# Side-chain preferences of a minibinder against a bacterial TIR domain-containing protein

The target was a TIR domain-containing protein from bacteria.

Target sequence: MSKKQISVFVSYAHRNKKLAVEFLDLLEELLLPSRHYQFDLWFDNYIDVGEKWREQILDSLEKADIGLLLVSPAFLASPFISESELPAFIGENAKPMLPVMLSKIDFEKHDLKGLGEYQLYRYEDKKLSAPRAYSELKKKRREQFAWEVFQLIHKKLD

Starting binder sequence: SRERRRALEARYEVLKGRFRAAQQEVHSPDAFQLLQDAGFVVSKIAGVLQGPVTAAVNDQLEQALNPFEKRIGELEAQIRRDQ

All structures and changes in binding were computed, and none was checked by experiment.

## The first loop and helix 2

The first step, H27R, replaced binder His27, a loop residue with no consistent target contact. Grafting it onto the starting design loosened the predicted grip, so the start remained the running best. The variant could not be placed reliably on the target, leaving the loss unexplained.

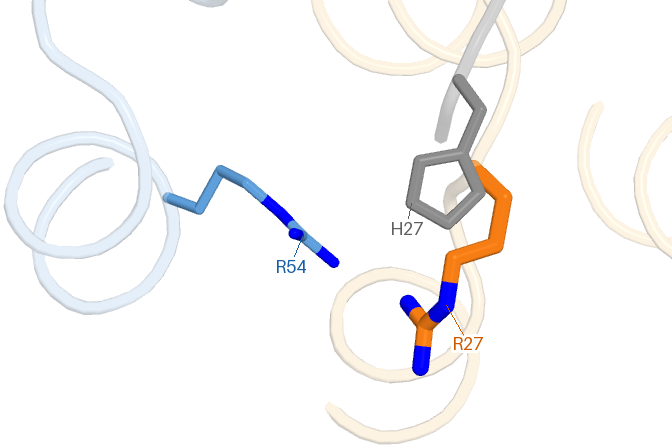
H27R near target Arg54, with the old side chain in gray, the new one in orange and the target in blue. These views use one predicted model apiece and draw its polar contacts as dashes; some don't hold up in repeat predictions, and the text doesn't count them.

D37N changed Asp37 in binder helix 2, which lay against target Phe80. Predicted affinity decreased relative to the running best, and the mutation was dropped. Asparagine is a neutral residue of nearly the same shape, but without a trustworthy model of the complex the cause remained open.

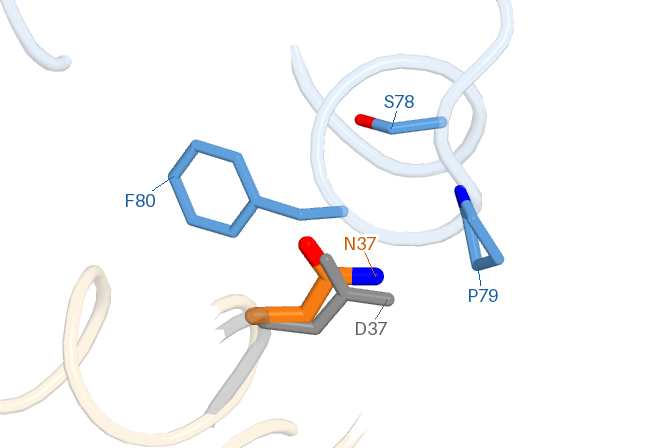
D37N, superimposed on the earlier design's pose, with target Ser78, Pro79 and Phe80.

K44Q altered binder Lys44, also in helix 2, which hydrogen-bonded to the backbone of target Ala88 and rested on target Phe89. When this mutation was made, predicted binding went up, and the variant became the running best. Gln44 still met target Phe89 and now touched target Lys95, hydrogen-bonding to its backbone. Binder Gln60 took over the bond to Ala88, although binder Arg20 lost its salt bridge to target Asp59. A neutral amide probably suited the neighborhood of a target lysine better than another positive charge.

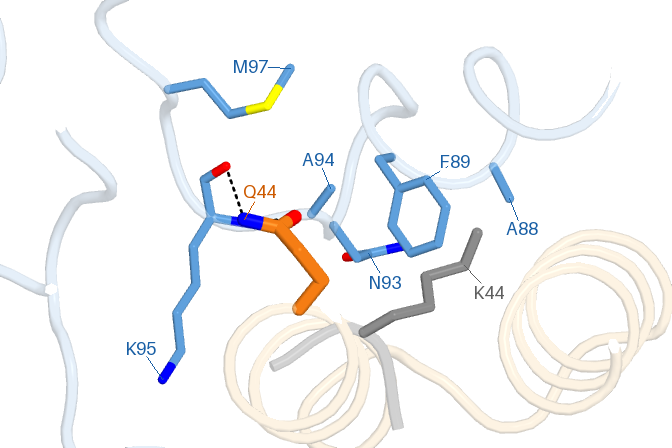
K44Q among target Ala88, Phe89, Lys95 and Met97.

## Contacts across the three helices

The next step paired F19L with P67I. Binder Phe19, in helix 1, contacted target Leu58 and Leu61, while binder Pro67, in helix 3, contacted target Glu85 and Phe89. The computed verdict on binding was unfavorable, and the pair was set aside. Ile67 kept the proline's partners, whereas Leu19 only grazed target Leu58. Reduced hydrophobic coverage at position 19 was a plausible cause, though neither mutation was tested alone.

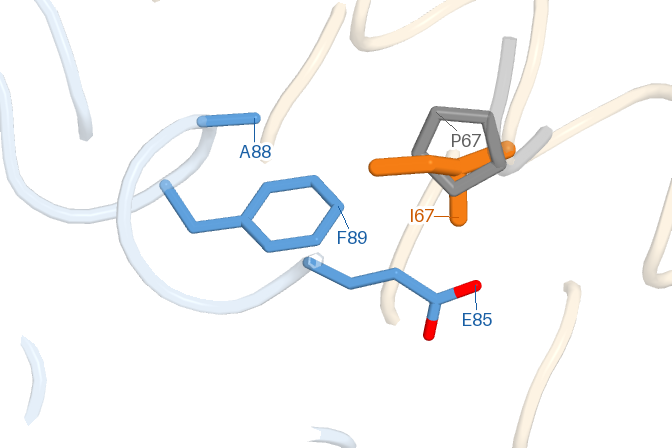
P67I beside target Glu85, Ala88 and Phe89.

K16R and G39A were then made together. Binder Lys16, in helix 1, lay along target Leu58 and formed a salt bridge with target Glu62; binder Gly39, in helix 2, just reached target Leu61. In this variant the predicted interaction was greatly weakened, and both mutations were discarded. No dependable binding geometry emerged. Either the bulkier arginine head or the added methyl group might have crowded the interface.

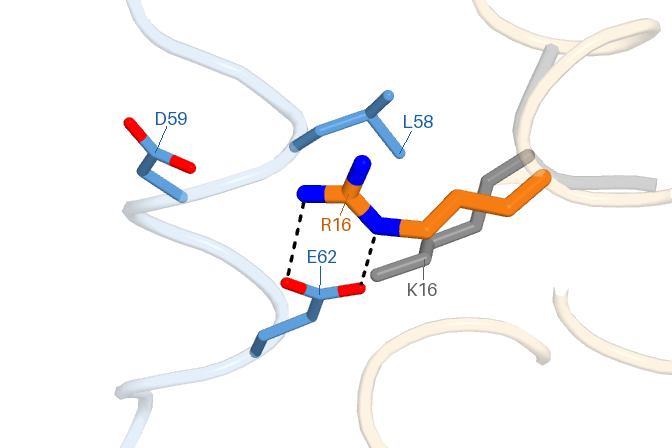
K16R with target Leu58, Asp59 and Glu62.

Another step combined S43V with P67I. Binder Ser43, in helix 2, made a backbone hydrogen bond to target Lys95, and binder Pro67 still sat against target Glu85 and Phe89. Grafting the pair onto the running best improved its modelled grip, and both were carried forward. Val43 nestled among target Phe9, Leu61, Ala64 and Lys95. Ile67 kept the same neighbors, and binder Lys70 gained a salt bridge to target Glu85. Valine probably filled a largely nonpolar hollow better than serine had, although its contribution was not separated from that of P67I.

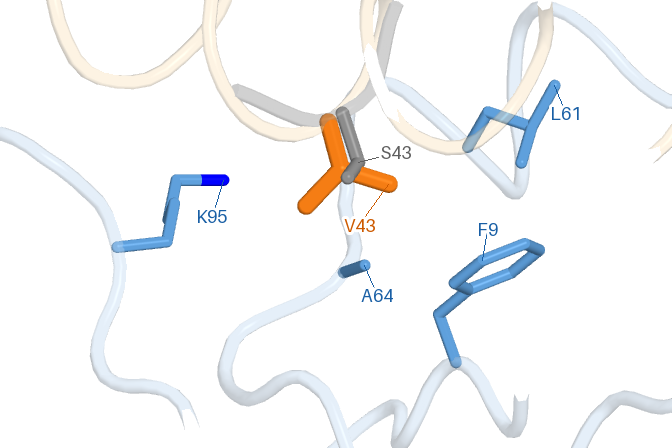
S43V among target Phe9, Leu61, Ala64 and Lys95.

## From the loop into helix 2

V26L enlarged binder Val26, a loop residue lacking any persistent target contact. Predicted affinity was roughly maintained, and the running best kept valine. Leu26 merely brushed target Arg54, presumably burying too little surface to matter.

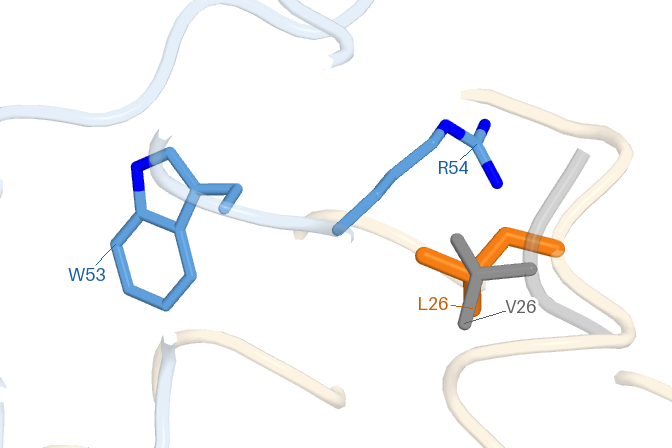
V26L near target Trp53 and Arg54.

Q33Y replaced binder Gln33, early in helix 2, which hydrogen-bonded to the backbone of target His14. With this mutation, computed binding went down, so glutamine stayed. Tyr33 leaned on His14 and hydrogen-bonded to it, but binder Gln36 lost its contacts with target Ser11, and binder Gln44 its packing against target Lys95. Accommodating the ring may have disturbed more valuable interactions along the helix.

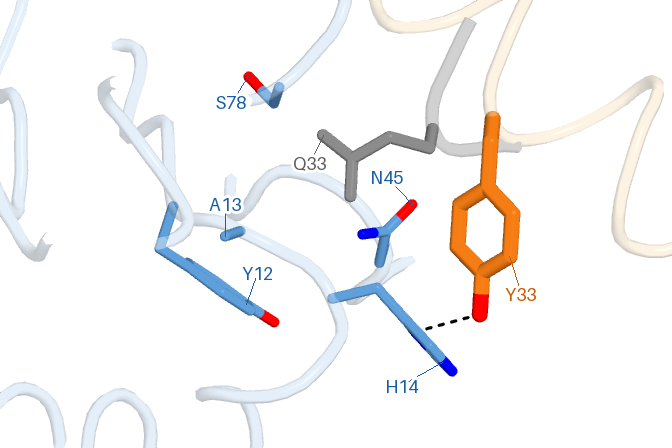
Q33Y with target Tyr12, Ala13, His14 and Ser78.

D37N was next combined with V41K. In helix 2, binder Asp37 touched target Phe80, and binder Val41 touched target Phe89. The predicted verdict on binding was strongly unfavorable, and neither was retained. Asn37 stayed against Phe80, while Lys41 left Phe89 for a hydrogen bond to target Ser84. Placing a charge at a hydrophobic contact was probably costly, but D37N alone had ranked lower in an earlier background, so the loss could not be assigned wholly to V41K.

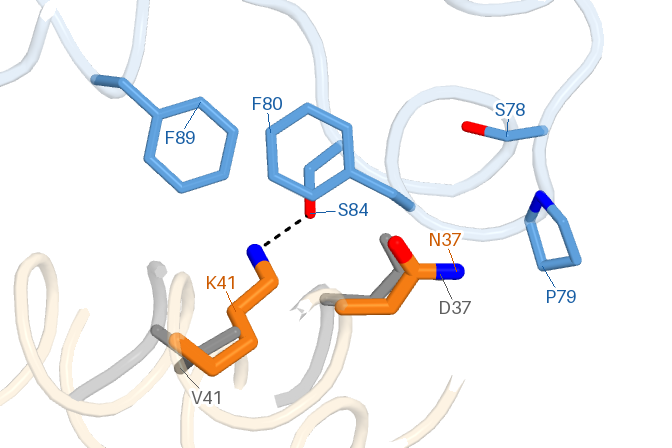
D37N and V41K with target Phe80, Ser84 and Phe89.

R20H and Q36D followed. Binder Arg20, in helix 1, lay against target Leu58. Binder Gln36, in helix 2, touched target Ser11 and hydrogen-bonded both to it and to the backbone of target Tyr12. In the double variant the modelled interaction was weakened, and the running best stood. His20 instead met target Glu55, and Asp36 met target Tyr46. The shorter, charged aspartate apparently could not reproduce glutamine's hydrogen bonds, though R20H may also have contributed.

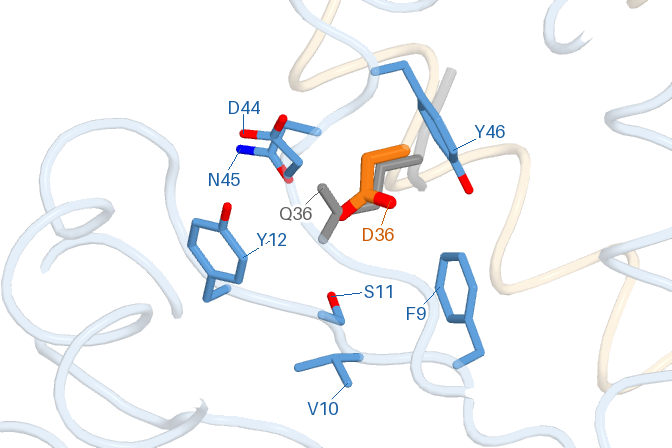
Q36D with target Ser11, Tyr12, Asp44 and Tyr46.

D37H returned to binder Asp37 and its contact with target Phe80. Grafting it onto the running best left the predicted grip about the same, and it was not adopted. His37 spread over target Ser78, Pro79 and Phe80 and hydrogen-bonded to the Pro79 backbone, while binder Gln36 lost its packing against target Ser11. These changes may have offset each other. A negative charge thus seemed dispensable here, so charge loss alone could not explain the asparagine result.

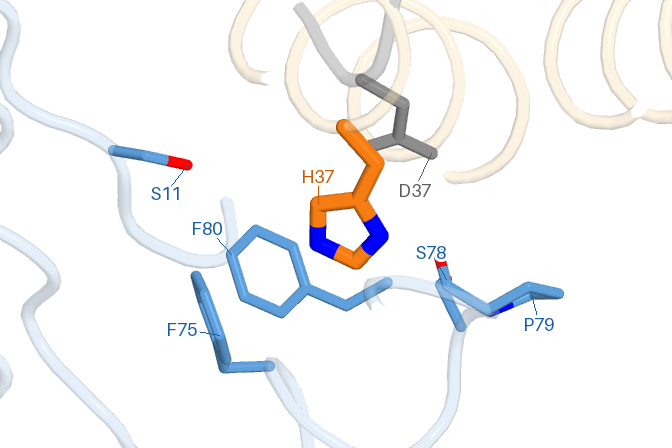
D37H beside target Ser78, Pro79 and Phe80.

Q36L put a nonpolar side chain in place of binder Gln36, the hydrogen-bonding partner of target Ser11 and Tyr12. Expected affinity decreased against the running best, and glutamine was kept. Leu36 contacted target Phe9 but made neither bond. Together with the aspartate variant, this suggested that the site rewarded glutamine's combination of reach and hydrogen bonding.

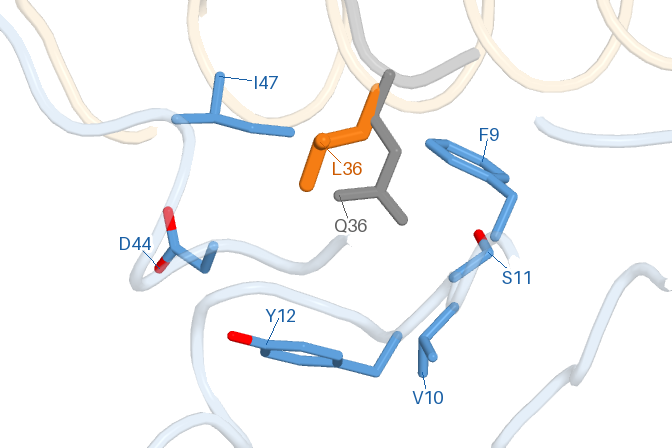
Q36L with target Phe9, Ser11 and Tyr12.

## The aromatic cluster and helix 1

F40M changed binder Phe40, in helix 2, which was surrounded by target Phe9, Leu69, Phe80, Phe89 and Met97. When it was made, predicted binding went down, and phenylalanine was retained. On the target, Met40 kept Phe9, Phe80 and Met97 and added Ser11, but lost Leu69 and Phe89. A slender, flexible chain probably filled this aromatic pocket less well than a rigid ring.

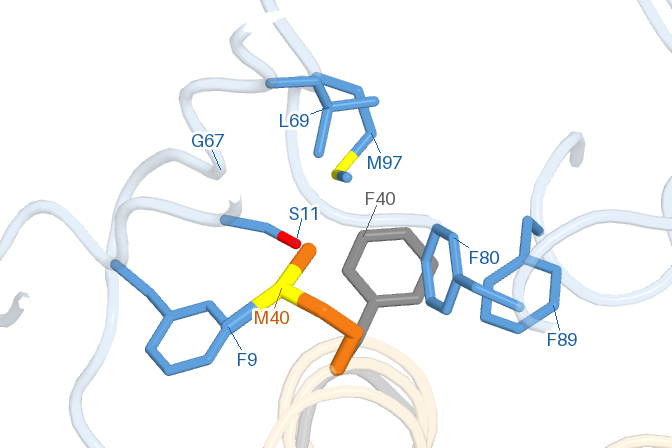
F40M among target Phe9, Leu69, Phe80, Phe89 and Met97.

F19M and F32L exchanged two binder rings for nonaromatic chains. Phe19, in helix 1, covered target Ile57, Leu58 and Leu61, and Phe32, in helix 2, met target Tyr46. The computed verdict on binding was markedly unfavorable, and the pair was rejected. Met19 reached only target Leu58, and Leu32 switched to target Ile47. The shrunken contact at position 19 echoed the leucine variant and suggested a preference for a large ring, although neither step isolated that position.

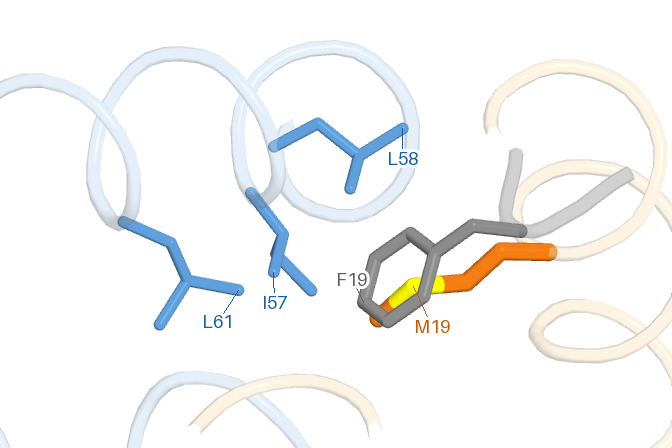
F19M with target Ile57, Leu58 and Leu61.

Q23I replaced binder Gln23, in helix 1, which hydrogen-bonded to the backbone of target Arg54 and touched target Ile57. In this variant the predicted interaction was strengthened, making it the running best. Ile23 fitted against target Trp53, Arg54 and Ile57, with its own backbone hydrogen-bonded to Arg54. Binder Gln24 and His27 also engaged that arginine, while binder Phe19 lost target Ile57. Broader nonpolar contact probably outweighed the lost side-chain hydrogen bond.

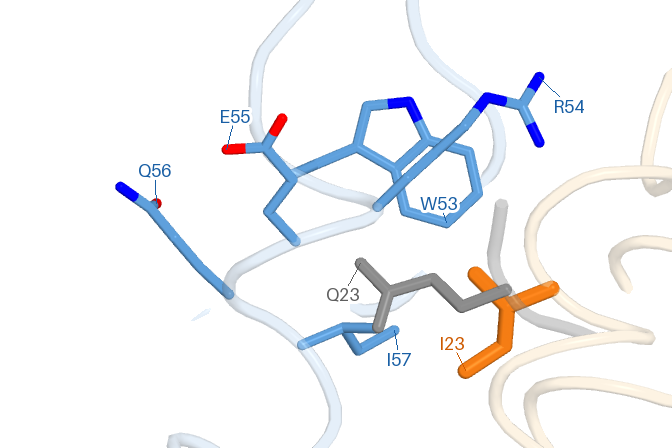
Q23I beside target Trp53, Arg54 and Ile57.

## The interface as a whole

The highest-ranked variant carried Q23I, S43V, K44Q and P67I, and was predicted to bind far better than the start, with a confidently modelled interface.

Final binder sequence: SRERRRALEARYEVLKGRFRAAIQEVHSPDAFQLLQDAGFVVVQIAGVLQGPVTAAVNDQLEQALNIFEKRIGELEAQIRRDQ

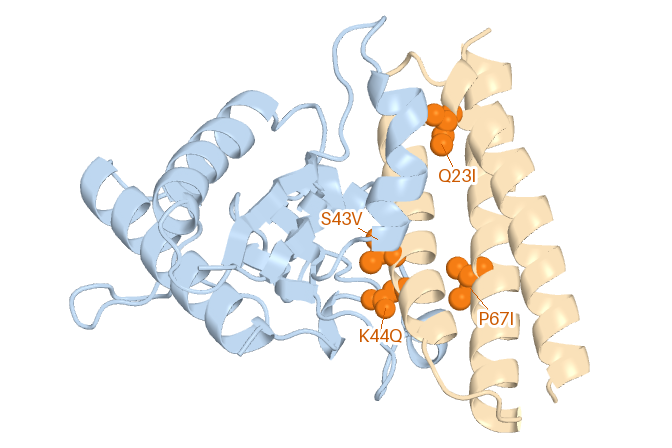
The final complex, with the target in pale blue, the binder in pale orange and side chains differing from the start as orange spheres.

The predictions favored a hydrophobic center on binder helix 2: an aromatic ring at position 40 among target Phe9, Phe80 and Phe89, and a compact nonpolar residue at 43, tested only alongside isoleucine at 67. On helix 1 they favored a branched hydrophobe at 23, against target Trp53 and Ile57. Around this center they preferred glutamines at binder positions 36 and 44, bonding to target Ser11 and the backbones of target Tyr12 and Lys95.

Paired mutations argued, less directly, for keeping binder Lys16, Phe19, Arg20, Phe32, Gly39 and Val41. The changes to avoid in the binder, on these predictions, were trading interface phenylalanines for smaller chains, removing the amide at 36, and introducing arginine at 27, tyrosine at 33, asparagine at 37 or, probably, lysine at 41.